User: The target is cytochrome b5: MPEENVKTYTFEEIAKHSRSESAWIVIENEIYDVTKFLEEHPGGPEILLDWAGQEDATDAFEDAGHSSDAREQMKAYKIGETVESNVANPELSGLRQFRIWDNSGS
The starting minibinder is: MSEEEKELEKVKKEIKEQAKELEEKLKKSNMSKEEKPKDYMKTILFYLGMPALERRGKRGKISIKELIKLLKKMLKELKKLVKKN

Predicted structure:
């Protein structure tokens, strides 16, 4: 099939979405637009902004043990996926995540 | 273990229990297609905030007292969602 229905984003683009105006969180190479949840989040927006555009949330998500129903329902907020080069950055997998140009290795 | 560390663990445990109960209730709920995914995402985002905030507390970016205060605020809102369902 020559067509793609999944939009992909570089880490550089994802990093721009770390603000109250636009917040994206990465879980299992998938990107979720959580901007509308910032003001409604029970602990306040700062907690989510620590993840948005700055840190891969996969390990924390998996540690929570979310149900398969939760995984299915969250797809309503999926906007795309990461490109391979973002995920291949060893700084993200083994160290505290930083902005892309701080830990990109490029 | 200090009283604040004991309180922190108690709050974290209660948050996890309430979040699990919320997901179970959402599974059984006849909520609208729009509201049900929203409440699931709120629960997921609540969980994601907790360990990152805890790490910053352990690293001294916020005090353990501030961490407990924030987690209690989160627990209160989570309990409202559980009660709604």
């Amino acid at each position: 099939m020559p067509e793609e229905n999944v939009k992909t984003y570089t880490f550089e683009e994802i990093a721009k979405h770390s603000r109250s105006e636009s917040a994206w969180i990465v879980i299992e190479n998938e990107i979720y637009d959580v901007t509308k949840f910032l003001e409604e989040h029970p602990g306040g927006p700062e907690i989510l902004l620590d993840w948005a555009g700055q840190e891969d949330a996969t390990d924390a998500f998996e540690d929570a043990g979310h149900s398969s129903d939760a995984r299915e329902q969250m797809k309503a907020y999926k906007i795309g996926e990461t490109v391979e080069s973002n995920v291949a950055n060893p700084e993200l997998s083994g160290l505290r995540q930083f902005r892309i140009w701080d830990n990109s290795g490029s | 273990m200090s009283e604040e560390e004991k309180e922190l663990e108690k709050v974290k445990k209660e948050i996890k229990e309430q979040a699990k109960e919320l997901e179970e209730k959402l599974k059984k709920s006849n909520m609208s297609k729009e509201e049900k995914p929203k409440d699931y995402m709120k629960t997921i985002l609540f969980y994601l905030g907790m360990p990152a905030l805890e790490r910053r507390g352990k690293r001294g970016k916020i005090s353990i007292k501030e961490l407990i205060k924030l987690l209690k605020k989160m627990l209160k809102e989570l309990k409202k969602l559980v009660k709604k369902n």
Where do they meet?

Expert: All structures and binding effects here are computed, not measured. The binder's second helix sets Met41, Ile44, Leu45 and Leu48 against a largely hydrophobic target surface that includes Phe37, Trp51 and Phe61. Its first helix reaches target His66, Ser67 and Asp69, and its third meets the target loop from His41 to Gly43.

User: With that as the baseline, is binder Ile44→His + Leu45→Tyr a gain, loss, or wash?

Expert: A large predicted loss. Binder Ile44 normally rests against target Phe61, His66 and Met74, and binder Leu45 against target Val34, Phe37 and Leu48. The variant cannot be placed reliably. Bulkier, more polar rings probably suit this surface poorly, though neither substitution can be blamed alone.

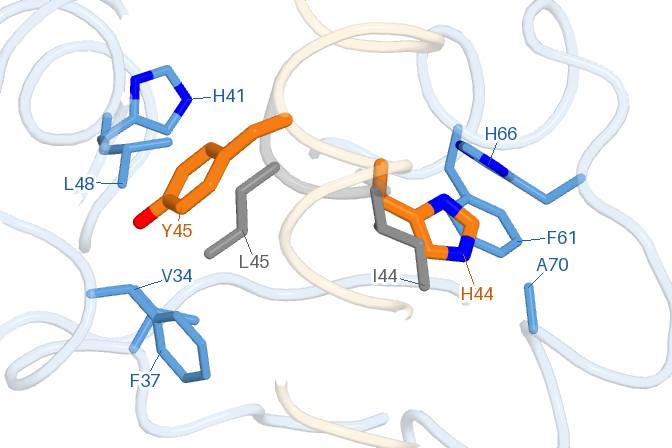
Ile44→His + Leu45→Tyr is overlaid on the baseline pose, with old side chains gray, new ones orange, and target residues including Phe37 and Phe61 blue. Each close-up shows one of several predicted models, with close polar atoms joined by dashes; some don't hold up in repeat predictions, and the text doesn't count them.

User: What happens to binding in the Leu45→Asp variant?

Expert: It is predicted to fall sharply, and no dependable binding arrangement emerges. Aspartate would bury a charge where leucine meets target Val34, Phe37 and Leu48, which is probably costly.

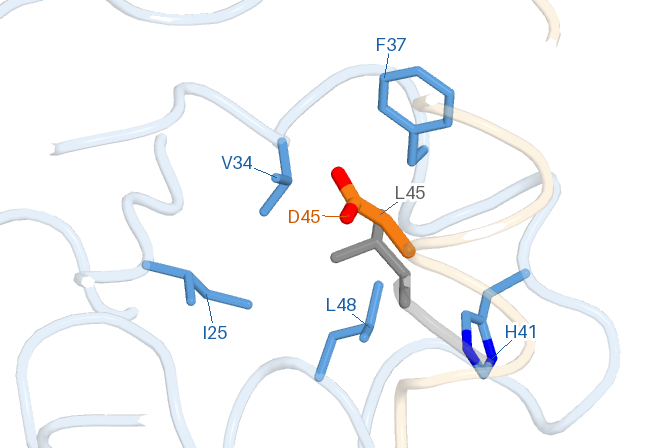
Leu45→Asp is overlaid on the baseline pose near target Val34, Phe37 and Leu48.

User: Does binder Met74→Gln improve binding?

Expert: No, a predicted regression. Methionine lies along target His41, Pro42 and Gly43, while glutamine keeps only Pro42. A polar amide may cover this loop less well.

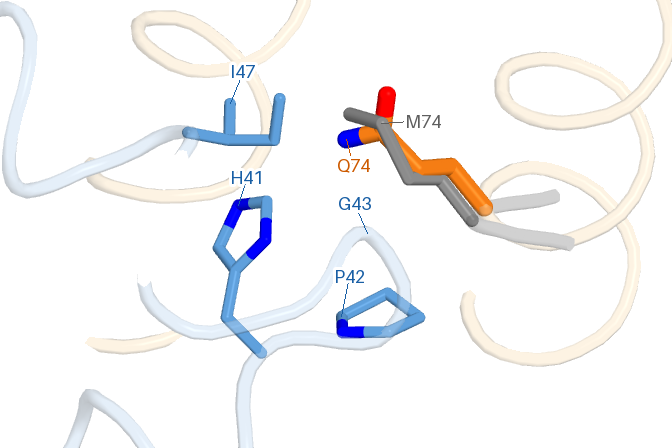
Binder Met74→Gln is shown beside target His41, Pro42 and Gly43.

User: Quick check on Pro37→Asn + Phe46→Ile: gain, loss, or wash?

Expert: A large predicted gain, and both substitutions enter the baseline. The partners stay the same: binder position 37 touches target Gln73 and Ala76, and position 46 touches target Pro42. Replacing proline might relax the second helix, or isoleucine might fit better, but their contributions cannot be separated.

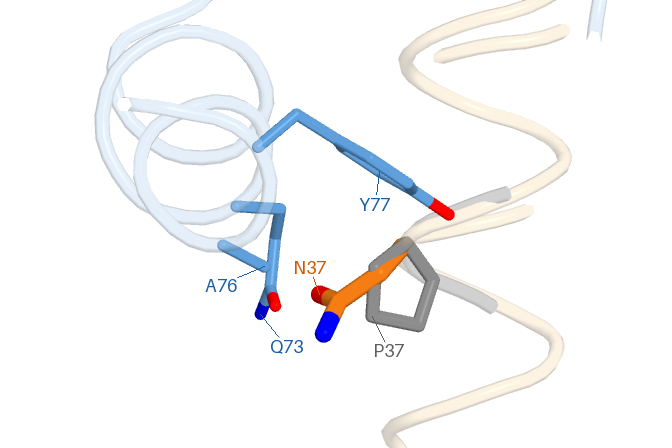
Pro37→Asn is shown with target Gln73, Ala76 and Tyr77.

User: What happens with Leu70→Thr?

Expert: Predicted binding goes up, so Thr70 joins the baseline. Leucine at this third-helix position has no lasting target contact, whereas threonine meets target Gly43. The smaller side chain may sit more comfortably by the loop, although binder Arg56 loses contact with target Ile47.

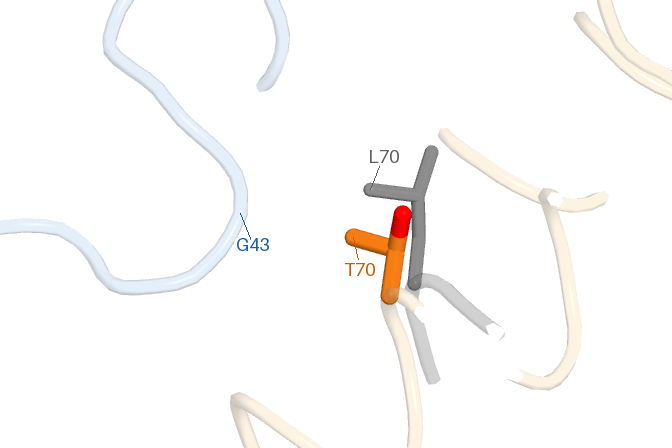
Leu70→Thr is shown beside target Gly43.

User: Is Leu45→Tyr + Arg59→Lys an improvement?

Expert: No, a large predicted regression, with no trustworthy placement. Binder Arg59 only grazes target Asn103 and Gly105, while binder Leu45 sits in the hydrophobic center. Crowding by tyrosine is the likelier cause, though it is not tested alone.

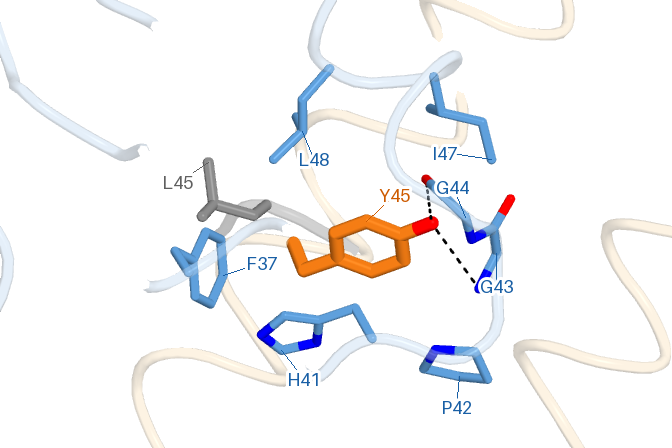
Leu45→Tyr is shown with target Phe37, His41 and Leu48.

User: Gain, loss, or wash for Glu77→Lys?

Expert: A large computed loss. Both side chains touch target Pro42 from the third helix, though binder Ala52 loses target Trp51. The contacts explain little; reversing the charge may disturb the lysine-rich helix.

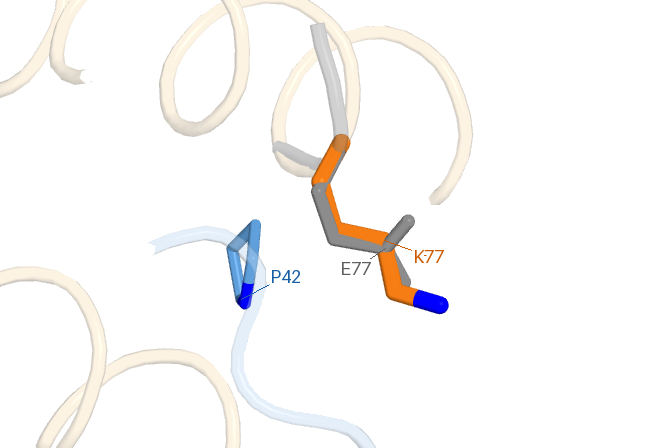
Glu77→Lys is shown next to target Pro42.

User: What does Leu45→Met do to binding?

Expert: It is expected to go down. Methionine retains target Val34, Phe37 and Leu48, plus the backbone hydrogen bond to target His41. However, binder Asn37, Lys38 and Leu48 lose target Gln73, Phe37 and Phe61, respectively. The longer chain may shift the helix, suggesting that shape matters alongside hydrophobicity.

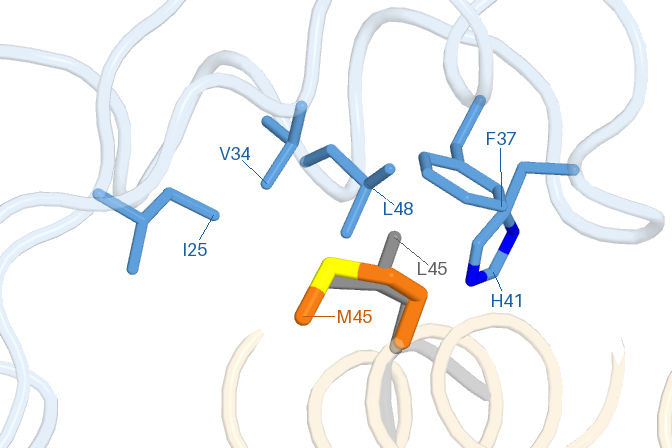
Leu45→Met is shown among target Val34, Phe37, His41 and Leu48.

User: Does Glu23→Arg represent an improvement?

Expert: No, a large modelled regression. From the first helix, glutamate hydrogen-bonds to target His66 and Ser67, including the Ser67 backbone. Arginine bonds to the backbone of target Ala64 instead, and binder Ile44 loses target His66 and Met74. This loop seems to want a hydrogen-bond acceptor, which arginine's side chain cannot supply.

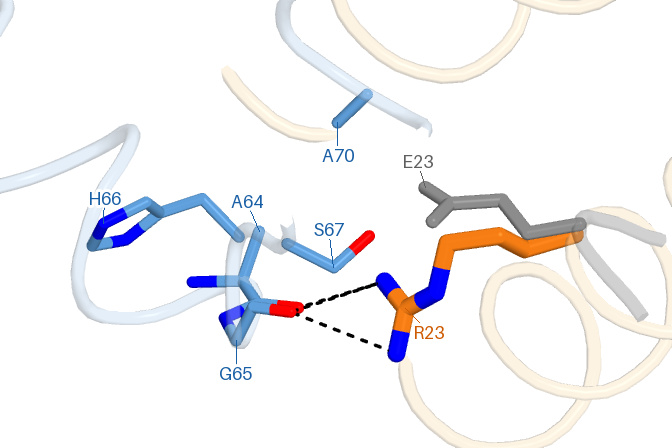
Glu23→Arg is shown with target Ala64, His66 and Ser67.

User: Quick check on Asn37→Arg: gain, loss, or wash?

Expert: A predicted wash, so asparagine stays. Both touch target Gln73 and Ala76, suggesting room for polar side chains of different lengths.

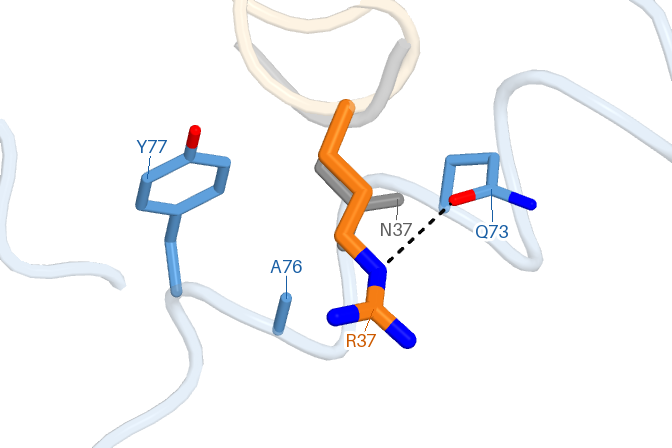
Asn37→Arg is shown near target Gln73 and Ala76.

User: What happens in the Arg55→Asn variant?

Expert: Predicted binding goes down. Arginine leans on target Trp51 and forms a salt bridge with target Glu55. Asparagine holds neither, presumably because it is short and neutral, and binder Ala52 also loses target Trp51.

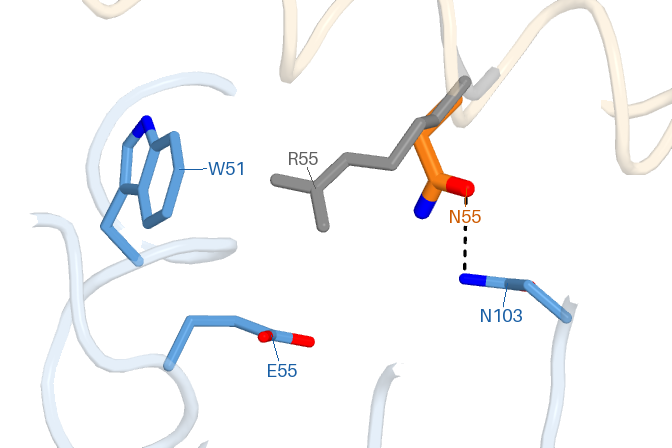
Arg55→Asn is shown with target Trp51 and Glu55.

User: Does binder Leu48→Ile + Arg59→Gly improve binding?

Expert: No, a large predicted regression. Isoleucine keeps target Trp51, Ala60 and Phe61 but trades Ala57 for Ile25. Glycine gives up arginine's faint contact with target Asn103 and Gly105. Both replacements favor helices less, which may outweigh a new salt bridge from binder Lys16 to target Asp63, but neither is isolated.

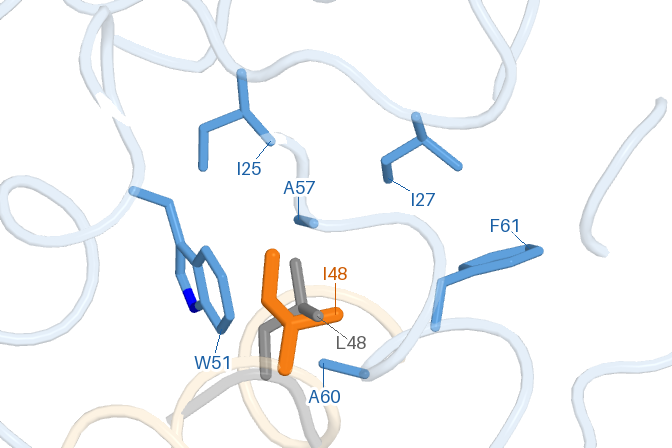
Binder Leu48→Ile is shown among target Ile25, Trp51, Ala57 and Phe61.

User: Is binder Glu23→Arg + Met74→Asn a gain, loss, or wash?

Expert: A large predicted loss. Arginine touches target Gly65 but lacks glutamate's hydrogen bonds to target His66 and Ser67. Asparagine keeps target Pro42 and hydrogen-bonds to the Gly43 backbone. Since Glu23→Arg fares badly alone, asparagine's effect is unclear.

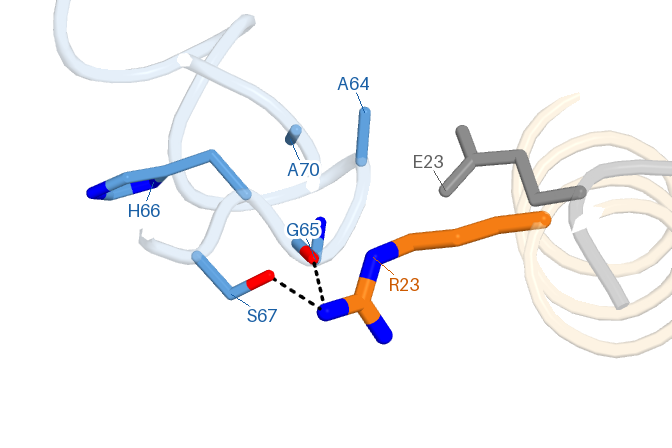
Glu23→Arg is shown beside target Gly65, His66 and Ser67.

User: What happens with binder Tyr47→Ile?

Expert: Binding is predicted to stay about level, and tyrosine remains. Isoleucine keeps target His66 while losing Ala64, so the aromatic ring appears dispensable.

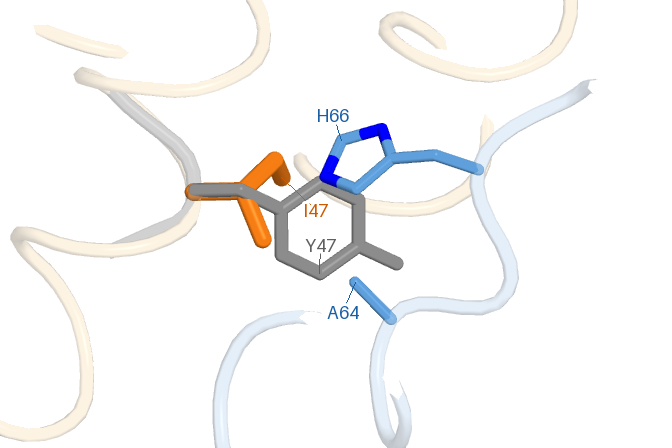
Binder Tyr47→Ile is shown with target Ala64 and His66.

User: Is binder Met74→Phe an improvement?

Expert: No; computed binding is about the same, so methionine stays. Phenylalanine keeps target Pro42 and Gly43 and adds His41. Losses elsewhere may offset that, including the contacts of binder Pro51 and Ala52 with target Trp51.

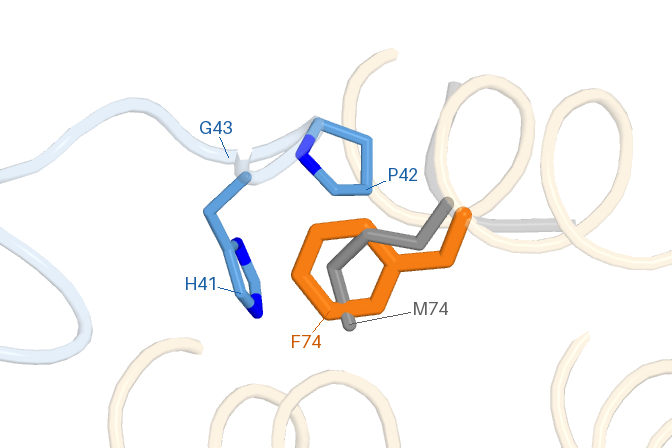
Binder Met74→Phe is shown against target His41, Pro42 and Gly43.

User: Gain, loss, or wash for Asn37→Trp?

Expert: A large predicted loss. Tryptophan leaves target Gln73 and Ala76 for Phe37, Met74 and Tyr77, the patch that binder Met41 occupies. Met41 loses target Tyr77 and picks up Tyr32 and Val34, while binder Lys38 loses target Phe37. The bulky ring probably displaces useful packing.

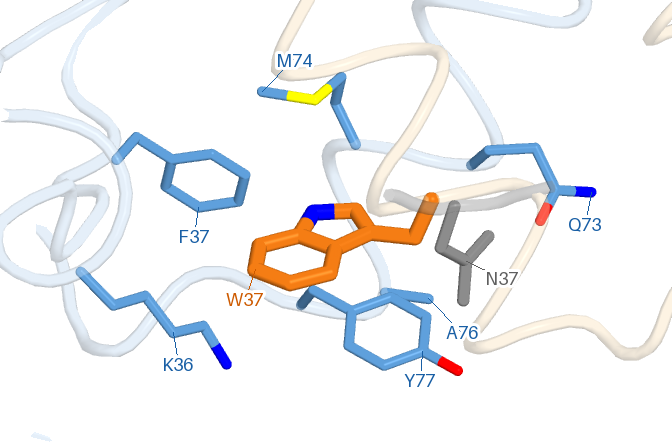
Asn37→Trp is shown with target Phe37, Gln73, Met74 and Tyr77.

User: Which design comes out best?

Expert: The one carrying Pro37→Asn + Phe46→Ile + Leu70→Thr, with a confidently modelled interface and far better predicted binding than the start: MSEEEKELEKVKKEIKEQAKELEEKLKKSNMSKEEKNKDYMKTILIYLGMPALERRGKRGKISIKELIKTLKKMLKELKKLVKKN

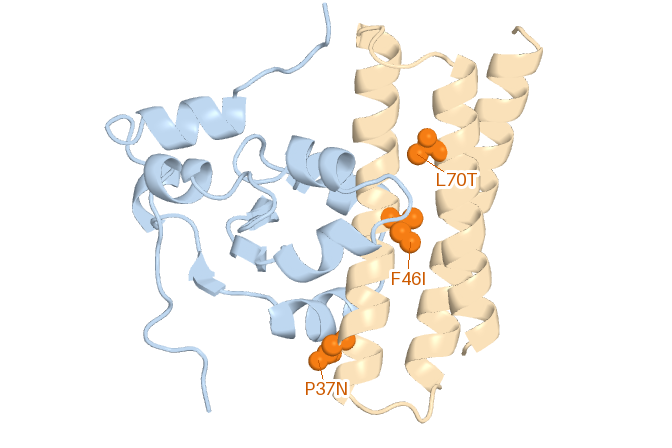
The final complex shows the target in pale blue, the binder in pale orange, and the substituted side chains as orange spheres.

User: What does this target want from a binder?

Expert: The predictions favor a hydrophobic second-helix face built from binder Met41, Ile44, Leu45 and Leu48, with leucine the best residue tried at 45. Around it, they favor binder Glu23 hydrogen-bonding to target His66 and Ser67, and binder Arg55 pairing with target Glu55. Along the target's Pro42 loop, they favor the binder's small Thr70, Glu77 over lysine, and a nonpolar methionine or phenylalanine at 74.

Binder Asn37 and Ile46 are supported as a pair, while position 37 tolerates arginine and 47 tolerates isoleucine. The predictions argue against aspartate and probably tyrosine at 45, charge reversal at 23 or 77, and tryptophan at 37.